A binder for this site has to cover exposed hydrophobic side chains without stranding the charged groups around them. The target is the C-terminal domain of a bacterial protein of the DnaA chromosomal replication initiator type, and its largely helical site mixes methionine and isoleucines with both basic and acidic residues.

Target sequence: MRLAELSKTQKRNPMTKRIKDTIVASRIIEAVCDSAGIEPKEMLSYTRKWRVSYPRFAAMILIRRHTFMSLHDIGKIFKINHANVCYALRKLATSKPGDRLAATYQAAEQALIQQNENL

Starting minibinder, 93 residues: QFDFDRLARRLDRKFARFERLLRRFRKEFPGNEFSPQMREIYRFLRNRLRRIREIAKRGDYARYRRYGINLLIQLENLYKIIEEEFEELRREQ

Co-folded model of the target and the binder:
Amino acid sequence: MRLAELSKTQKRNPMTKRIKDTIVASRIIEAVCDSAGIEPKEMLSYTRKWRVSYPRFAAMILIRRHTFMSLHDIGKIFKINHANVCYALRKLATSKPGDRLAATYQAAEQALIQQNENL
Amino acid sequence: QFDFDRLARRLDRKFARFERLLRRFRKEFPGNEFSPQMREIYRFLRNRLRRIREIAKRGDYARYRRYGINLLIQLENLYKIIEEEFEELRREQ
Repeated sequence: MRLAELSKTQKRNPMTKRIKDTIVASRIIEAVCDSAGIEPKEMLSYTRKWRVSYPRFAAMILIRRHTFMSLHDIGKIFKINHANVCYALRKLATSKPGDRLAATYQAAEQALIQQNENL
Repeated sequence: QFDFDRLARRLDRKFARFERLLRRFRKEFPGNEFSPQMREIYRFLRNRLRRIREIAKRGDYARYRRYGINLLIQLENLYKIIEEEFEELRREQ
């Protein structure tokens, strides 16, 4: 493979992939805000109240599952350290079906499915 | 409320900025394969704006505000990515 051909291949993939992931993340945040009845500015704030923080965790987890974003990239969206994204993943993984986070995540996931069906 | 008129103007300004970015990219990197991809992304986002404005026409101002603000945030994040990629391309020249 010549250097020029490799450069073209890399240009086709990296920029489009990053842009597509950003768009998917935006759609996920939109769906989660809808399911939780919160505003995007609340979602991206630092409040720790569960009415906002659990939807924020659900959004982080859904972005991780539906994009190629690293935990660091997800942290940038929410203006937090990637360790807090890890915490959200672990907190859901250790949750039981009746737990508040698990219920919030299930509702967010259904809202994302509904968003895609209404297209 | 002025919030809704301001939101509409901010969205228009963000899309005008996107158009200028596309024109600048085409000038700086003539024939680059990302130019048609960038136009496709612009058309997709323009269609989202159109759908958001139809929500307002139906009187659902709560959803118009929510979706409009989310689109503003998305466009600002997208600009950061595009600017990073433009700088990378310039270094390759």

The binder faces the target mainly with helices 2 and 3. Every structure and outcome here is computed, with no measured affinity behind it. All mutations are in the binder, and each trial is compared with the current lead, initially the starting design.

## Trial 1: I41V and E85R

Problem: True or false: I41V with E85R weakens predicted binding.

Solution: True, it weakens, and both are dropped. On helix 2, valine still touches target I19, as isoleucine does. On helix 3, R85 stays against target M15 but loses the salt bridge to target R18. Putting a positive charge near that arginine may be costly, though the smaller valine could share the blame.

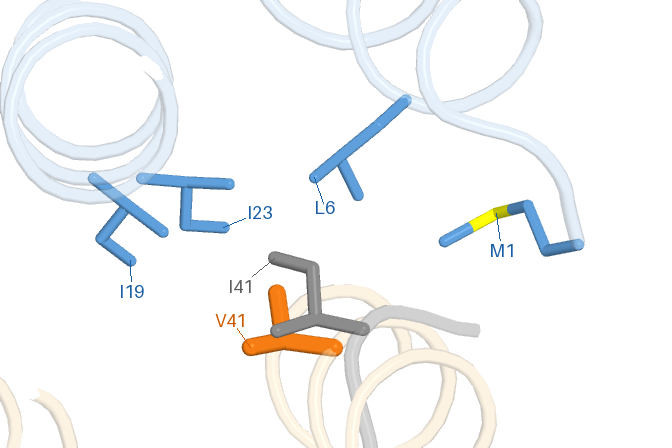
I41V, with the old side chain gray, the new one orange, and target M1, L6, I19 and I23 blue. Each close-up shows one of several predicted models, with close polar atoms joined by dashes; only those that persist from model to model count as bonds in the text.

## Trial 2: F4P and L78I

Problem: Do F4P and L78I make this a better binder in the model?

Solution: Yes, they do, and this becomes the current lead. Position 4, in helix 1, has no lasting target contact before or after. Position 78, in helix 3, keeps its contact with target I19, while binder I81 trades target T22 for I19 and binder R48 gains a hydrogen bond to target S26. A closer fit around I19 may help, but neither mutation can be credited alone.

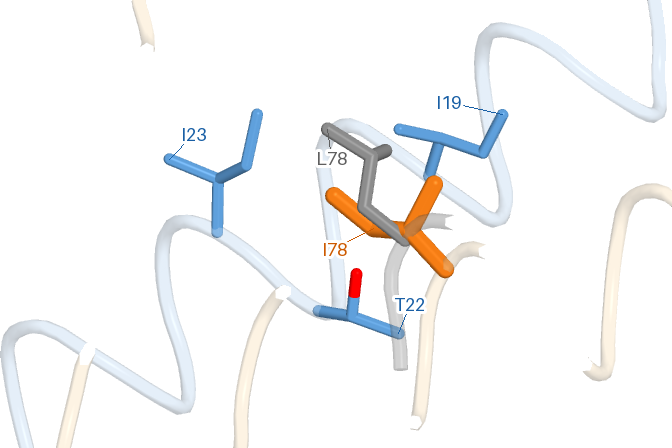
L78I beside target I19, T22 and I23.

## Trial 3: E40M and R66Y

Problem: E40M with R66Y would impair predicted recognition of the target. True?

Solution: True, severely, so neither is kept. Binder R66, on helix 3, forms salt bridges with target D34 and E39 and a hydrogen bond to the I38 backbone. Tyrosine lies on the same patch and bonds to the D34 backbone, but offers these acids no countercharge, which probably matters. Binder position 40 makes no stable contact either way.

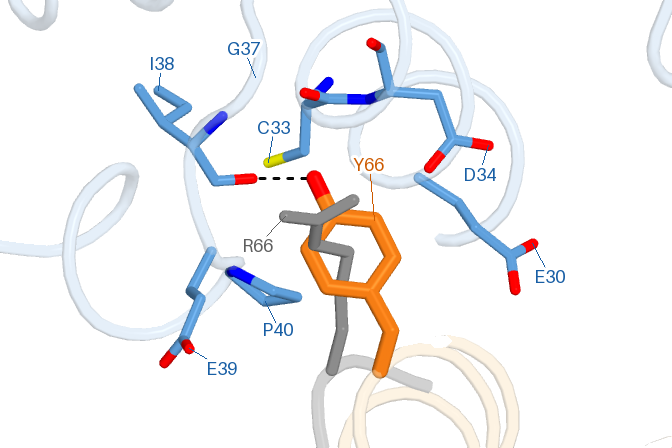
R66Y among target C33, D34, I38, E39 and P40.

## Trial 4: Q37E and F44Y

Problem: True or false: Q37E with F44Y gives a weaker predicted binder.

Solution: False, it gives a stronger one, and both join the current lead. On helix 2, position 37 exchanges its hydrogen bond to target T16 for simple packing, and the ring at 44 stays on target I23. Binder I41 adds contacts with target T16 and K20, and binder I82 with target M15. The benefit may therefore come indirectly, through broader packing.

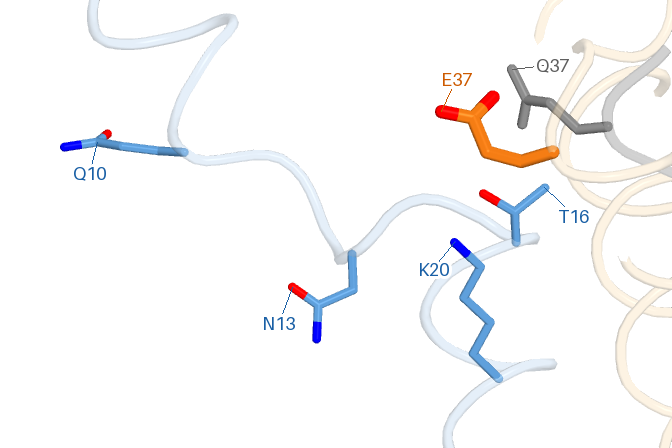
Q37E near target Q10, N13, T16 and K20.

## Trial 5: Y44M and Q74D

Problem: Do Y44M and Q74D improve predicted binding?

Solution: No, it is far worse, and the current lead stands. Methionine loses the ring's contact with target I23. On helix 3, D74 hydrogen-bonds to target S26 but gives up glutamine's packing against I23 and S26. Both positions thus withdraw from one hydrophobic residue, and a new contact there from binder I78 apparently cannot compensate.

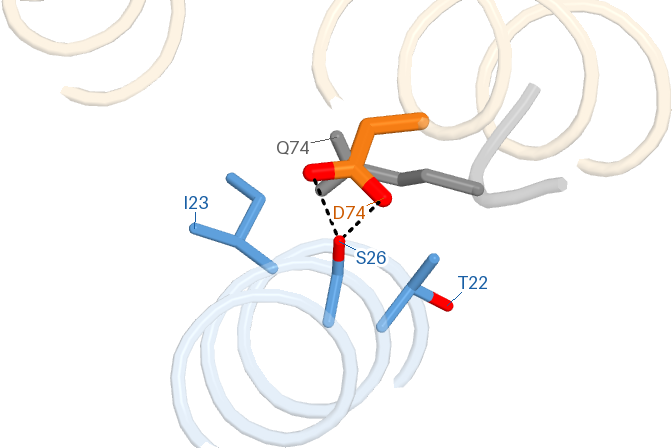
Q74D beside target T22, I23 and S26.

## Trial 6: I41L and E85Q

Problem: I41L with E85Q would harm modelled recognition. Is that so?

Solution: It is, by a large margin, and both are discarded. Leucine keeps target I19 but leaves T16 and K20 for I23, so equal volume with different branching gives a different fit. Binder E85 pairs with target R12 in the current lead, and neutral glutamine loses that salt bridge while keeping target M15. Either change could account for the decline.

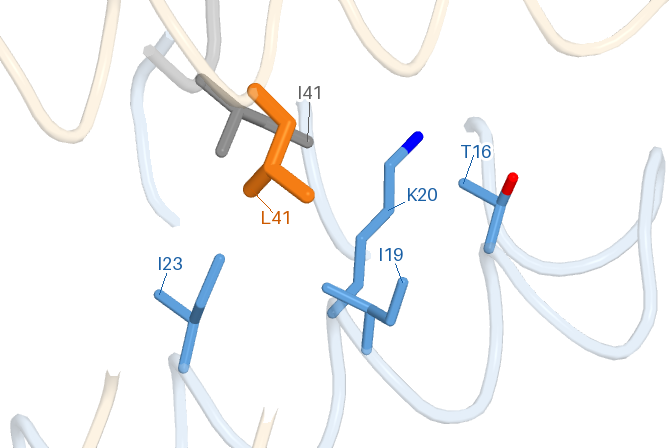
I41L among target T16, I19, K20 and I23.

## Trial 7: R48Q and R66K

Problem: True or false: R48Q with R66K lowers the expected affinity.

Solution: True, sharply, so both arginines stay. Binder R48, on helix 2, bonds to target S26 and pairs with E30; glutamine does neither, though it removes a like charge near target R27. K66 retains target D34 and P40 but loses E39 and the I38 backbone. Lysine preserves the charge, but arginine's broad guanidinium group can engage more partners at once.

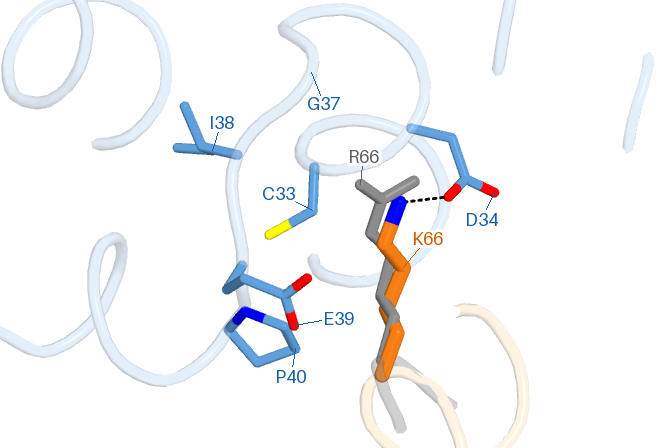
R66K facing target D34, I38, E39 and P40.

## Trial 8: Y44L and Q74Y

Problem: Do Y44L and Q74Y yield a better predicted binder?

Solution: No, a worse one, and it is set aside. Y74 spreads over target T22, S26 and I29 but leaves I23, which binder L44 also fails to hold. As in trial 5, uncovering target I23 is a plausible cost.

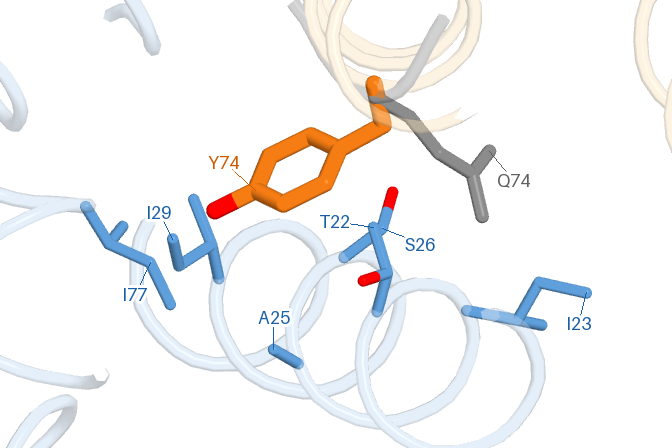
Q74Y near target T22, I23, S26 and I29.

## Trial 9: I82H and E84Y

Problem: I82H with E84Y would impair computed recognition. True?

Solution: True, greatly, and neither carries forward. On helix 3, I82 rests against target M15 and I19. Histidine keeps I19 and hydrogen-bonds to target R18 and T22, but leaves M15. Y84 loses glutamate's salt bridge to target R18. Although binder E85 picks up that pairing, the new polar bonds seem a poor exchange, perhaps because burying polar groups strips them of water.

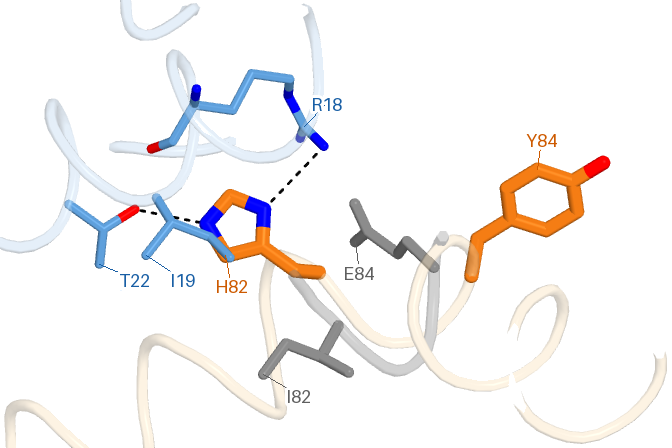
I82H and E84Y near target R18, I19 and T22, with the old binder laid onto the new pose.

## Trial 10: M38I and I41A

Problem: True or false: M38I with I41A weakens binding in the model.

Solution: True, drastically, and the current lead holds. Binder M38, on helix 2, spans target M15, T16 and I19, whereas isoleucine reaches only M15. A41 merely grazes target I19 and I23, losing T16 and K20. Binder I78 and I81 also come off target I19, suggesting that the hydrophobic cluster around it loosens.

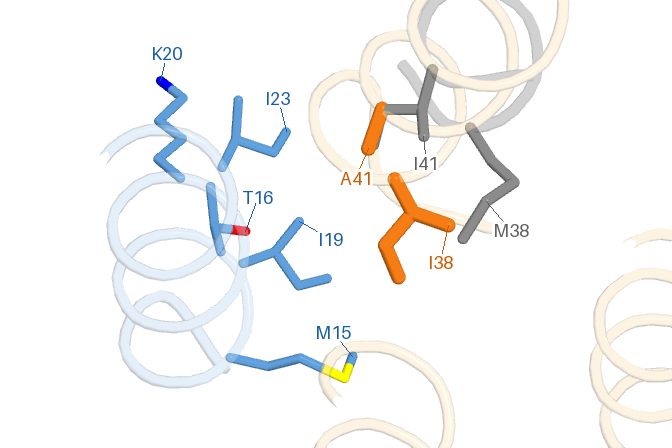
M38I and I41A beside target M15, T16, I19, K20 and I23.

## Trial 11: E84W and E85D

Problem: Do E84W and E85D raise the predicted affinity?

Solution: No, it falls, and both glutamates remain. Tryptophan gives up the salt bridge to target R18 and finds no lasting partner. The shorter D85 keeps target M15 but switches from R12 to R18. One acid pairing with one arginine probably offers less than the two pairs it replaces.

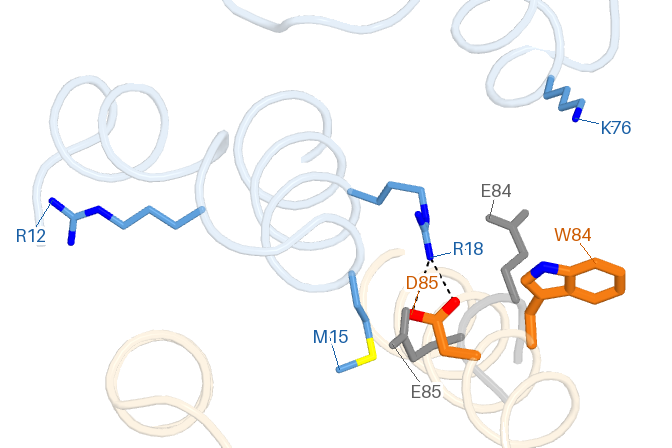
E84W and E85D near target R12, M15, R18 and K76.

## Trial 12: Y44H and R65Q

Problem: Y44H with R65Q would hurt predicted recognition. True?

Solution: Not true; it stays about level, and the current lead is retained. Histidine sits on target I23 as tyrosine does, suggesting that a flat ring is the useful feature at binder position 44. Binder R65, on helix 3, only brushes target E39, so glutamine has little contact to lose.

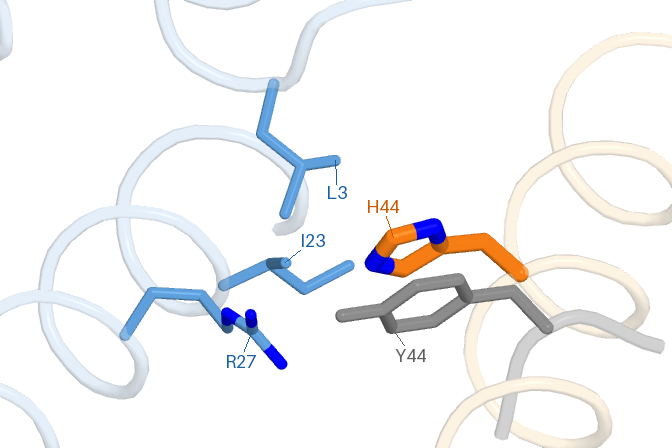
Y44H beside target L3, I23 and R27.

## Trial 13: E37N and I82V

Problem: True or false: E37N with I82V reduces the computed binding strength.

Solution: True, it drops, and neither is adopted. Asparagine touches target T16 as glutamate does, although binder I41 loses its own contact there. V82, one carbon smaller, keeps target M15 but no longer reaches I19. Thinner packing may be responsible, but the lost charge at 37 cannot be ruled out.

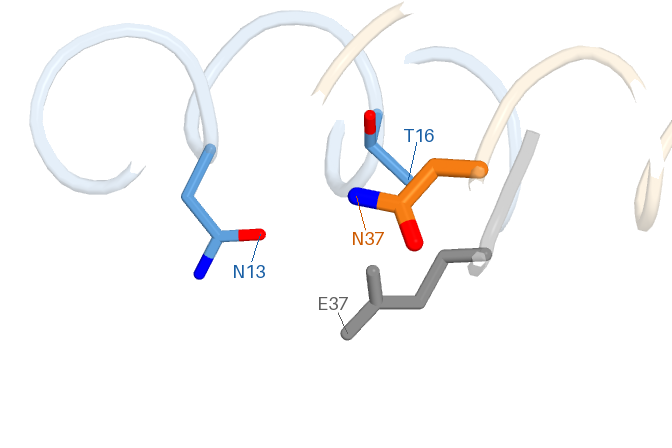
E37N near target N13 and T16, with the old binder laid onto the new pose.

## Trial 14: R10W and R66H

Problem: Are R10W and R66H predicted to make a better binder?

Solution: No, a much worse one, so both are dropped. On helix 1, W10 removes a like charge near target K41 but makes no stable contact. H66 lies against target C33, D34 and P40 and bonds to the E30 backbone, losing arginine's salt bridges and its bond to target I38. Short and mostly neutral, histidine seems ill suited to this acidic patch.

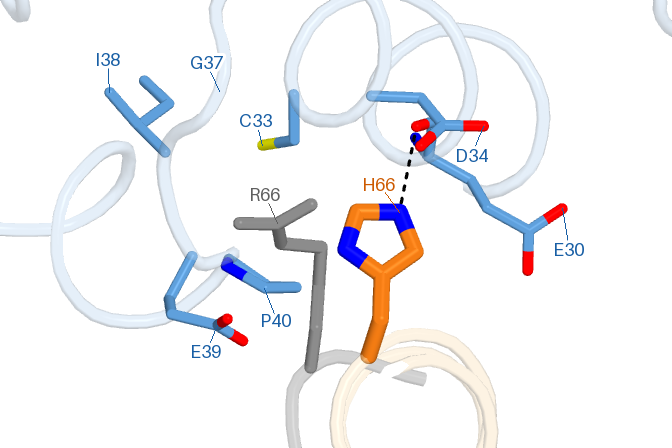
R66H among target E30, C33, D34, E39 and P40.

## Trial 15: I41L and I69F

Problem: I41L with I69F would impair recognition in the model. True?

Solution: True, badly, and the current lead is unchanged. L41 holds only target I19, again losing T16 and K20, while binder M38 and I78 slip off I19. On helix 3, F69 contacts target P40 where isoleucine meets K41. The echo of trial 6 casts suspicion on leucine without isolating it.

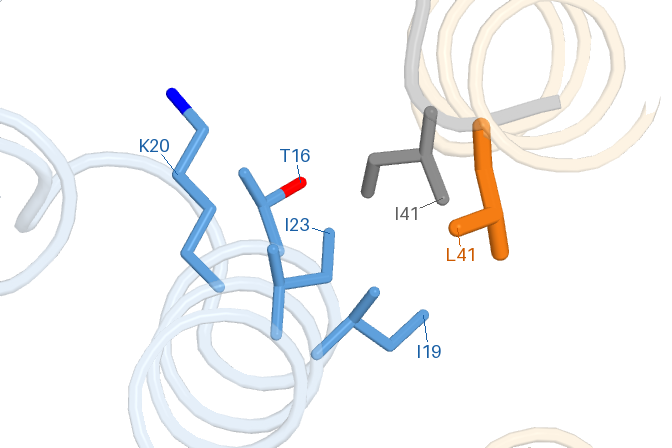
I41L facing target T16, I19, K20 and I23.

## Trial 16: I41Y and E84Q

Problem: True or false: I41Y with E84Q makes predicted binding weaker.

Solution: True, far weaker, and neither is kept. Tyrosine retains target T16, I19 and K20, adds L6 and I23, and hydrogen-bonds to Q10. Q84 reduces the salt bridge with target R18 to a hydrogen bond. That may cost something, but the contacts do not explain so large a fall.

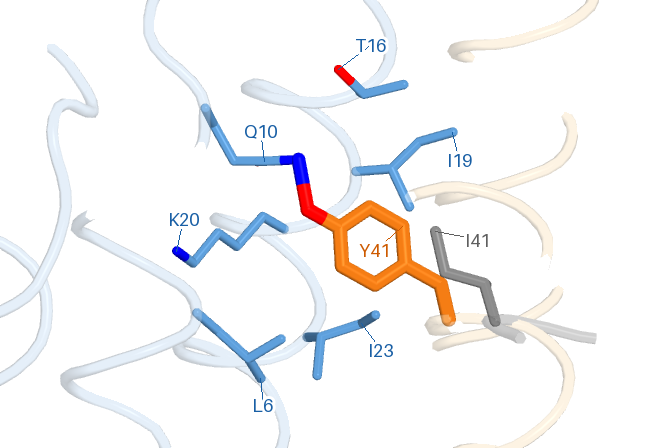
I41Y among target L6, Q10, T16, I19, K20 and I23.

## Trial 17: R65Y and Y67I

Problem: Do R65Y and Y67I strengthen modelled binding?

Solution: No, it is much poorer, and both are rejected. Y65 only skims the target, like the arginine it replaces. Binder Y67, on helix 3, lies along target E30 and D34 and hydrogen-bonds to D34; isoleucine, lacking both reach and hydroxyl, keeps only E30. Binder R66 also loses its salt bridge to target E39, so Y67 may help position its neighbour.

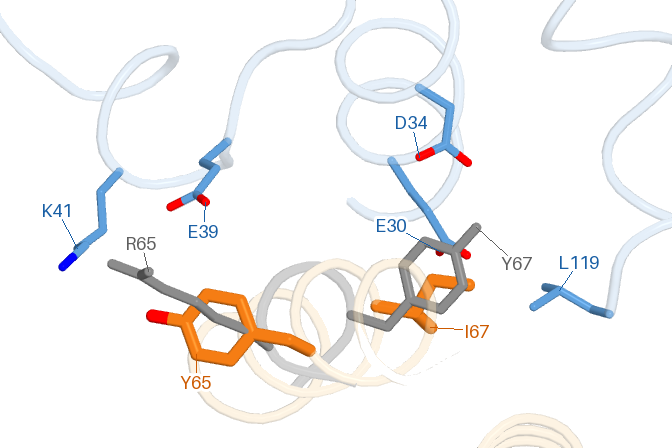
R65Y and Y67I near target E30, D34, E39 and K41.

## Trial 18: R66W and N77V

Problem: R66W with N77V would damage predicted recognition. Is that so?

Solution: It is, heavily, and the current lead stays. On helix 3, V77 meets target T22, K76 and I77, where asparagine hardly reaches the last of these. Tryptophan covers the acidic patch but forfeits arginine's salt bridges and backbone bond, and binder Y67 loses target D34. Extra packing apparently cannot replace this polar network.

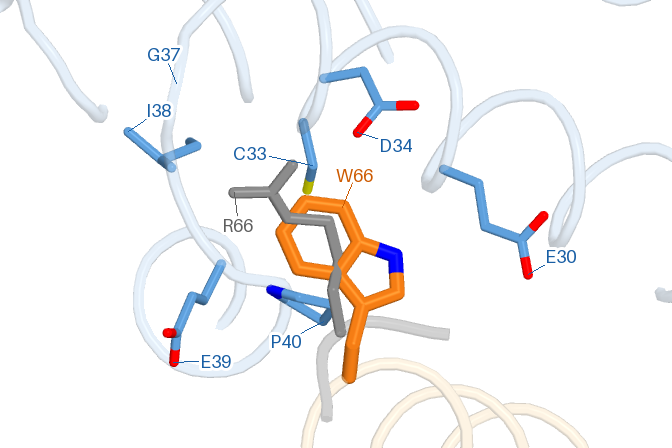
R66W over target C33, D34, I38, E39 and P40.

## What the target asks of a binder

The best design comes from trial 4. It carries F4P, Q37E, F44Y and L78I and is predicted to bind far better than the start.

Final sequence: QFDPDRLARRLDRKFARFERLLRRFRKEFPGNEFSPEMREIYRYLRNRLRRIREIAKRGDYARYRRYGINLLIQLENIYKIIEEEFEELRREQ

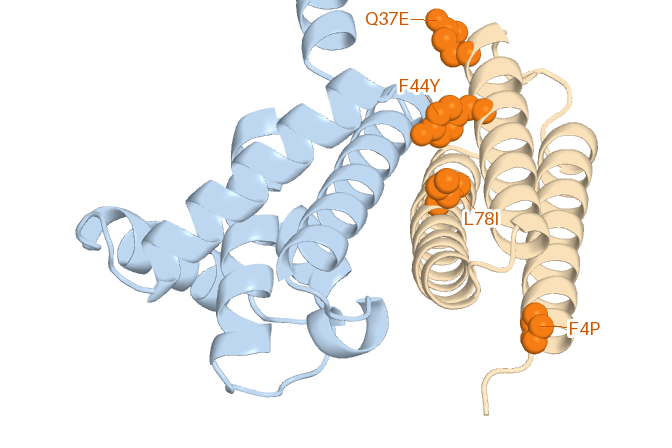
The final complex, with the target pale blue, the binder pale orange, and side chains that differ from the start as orange spheres.

Because the mutations come in pairs, the preferences at single positions are inferences. Around target M15 and I19, the predictions favor a fitted hydrophobic cluster of binder M38, I41, I78, I81 and I82. Over target I23, they favor an aromatic ring at binder position 44, where tyrosine and histidine fare about equally, alongside Q74.

On either side, they favor complementary polar groups. Binder R48 pairs with target E30, binder R66 bridges target D34 and E39, and binder Y67 adds a hydrogen bond to D34. At the basic end, binder E84 and E85 pair with target R18 and R12.

The predictions argue against shrinking, rebranching or enlarging binder I41, trading the ring at 44 or 67 for an aliphatic chain, and giving up the glutamates at 84 and 85. They also favor keeping arginine at 66, since every design with an aromatic residue or even lysine there is predicted to bind far worse.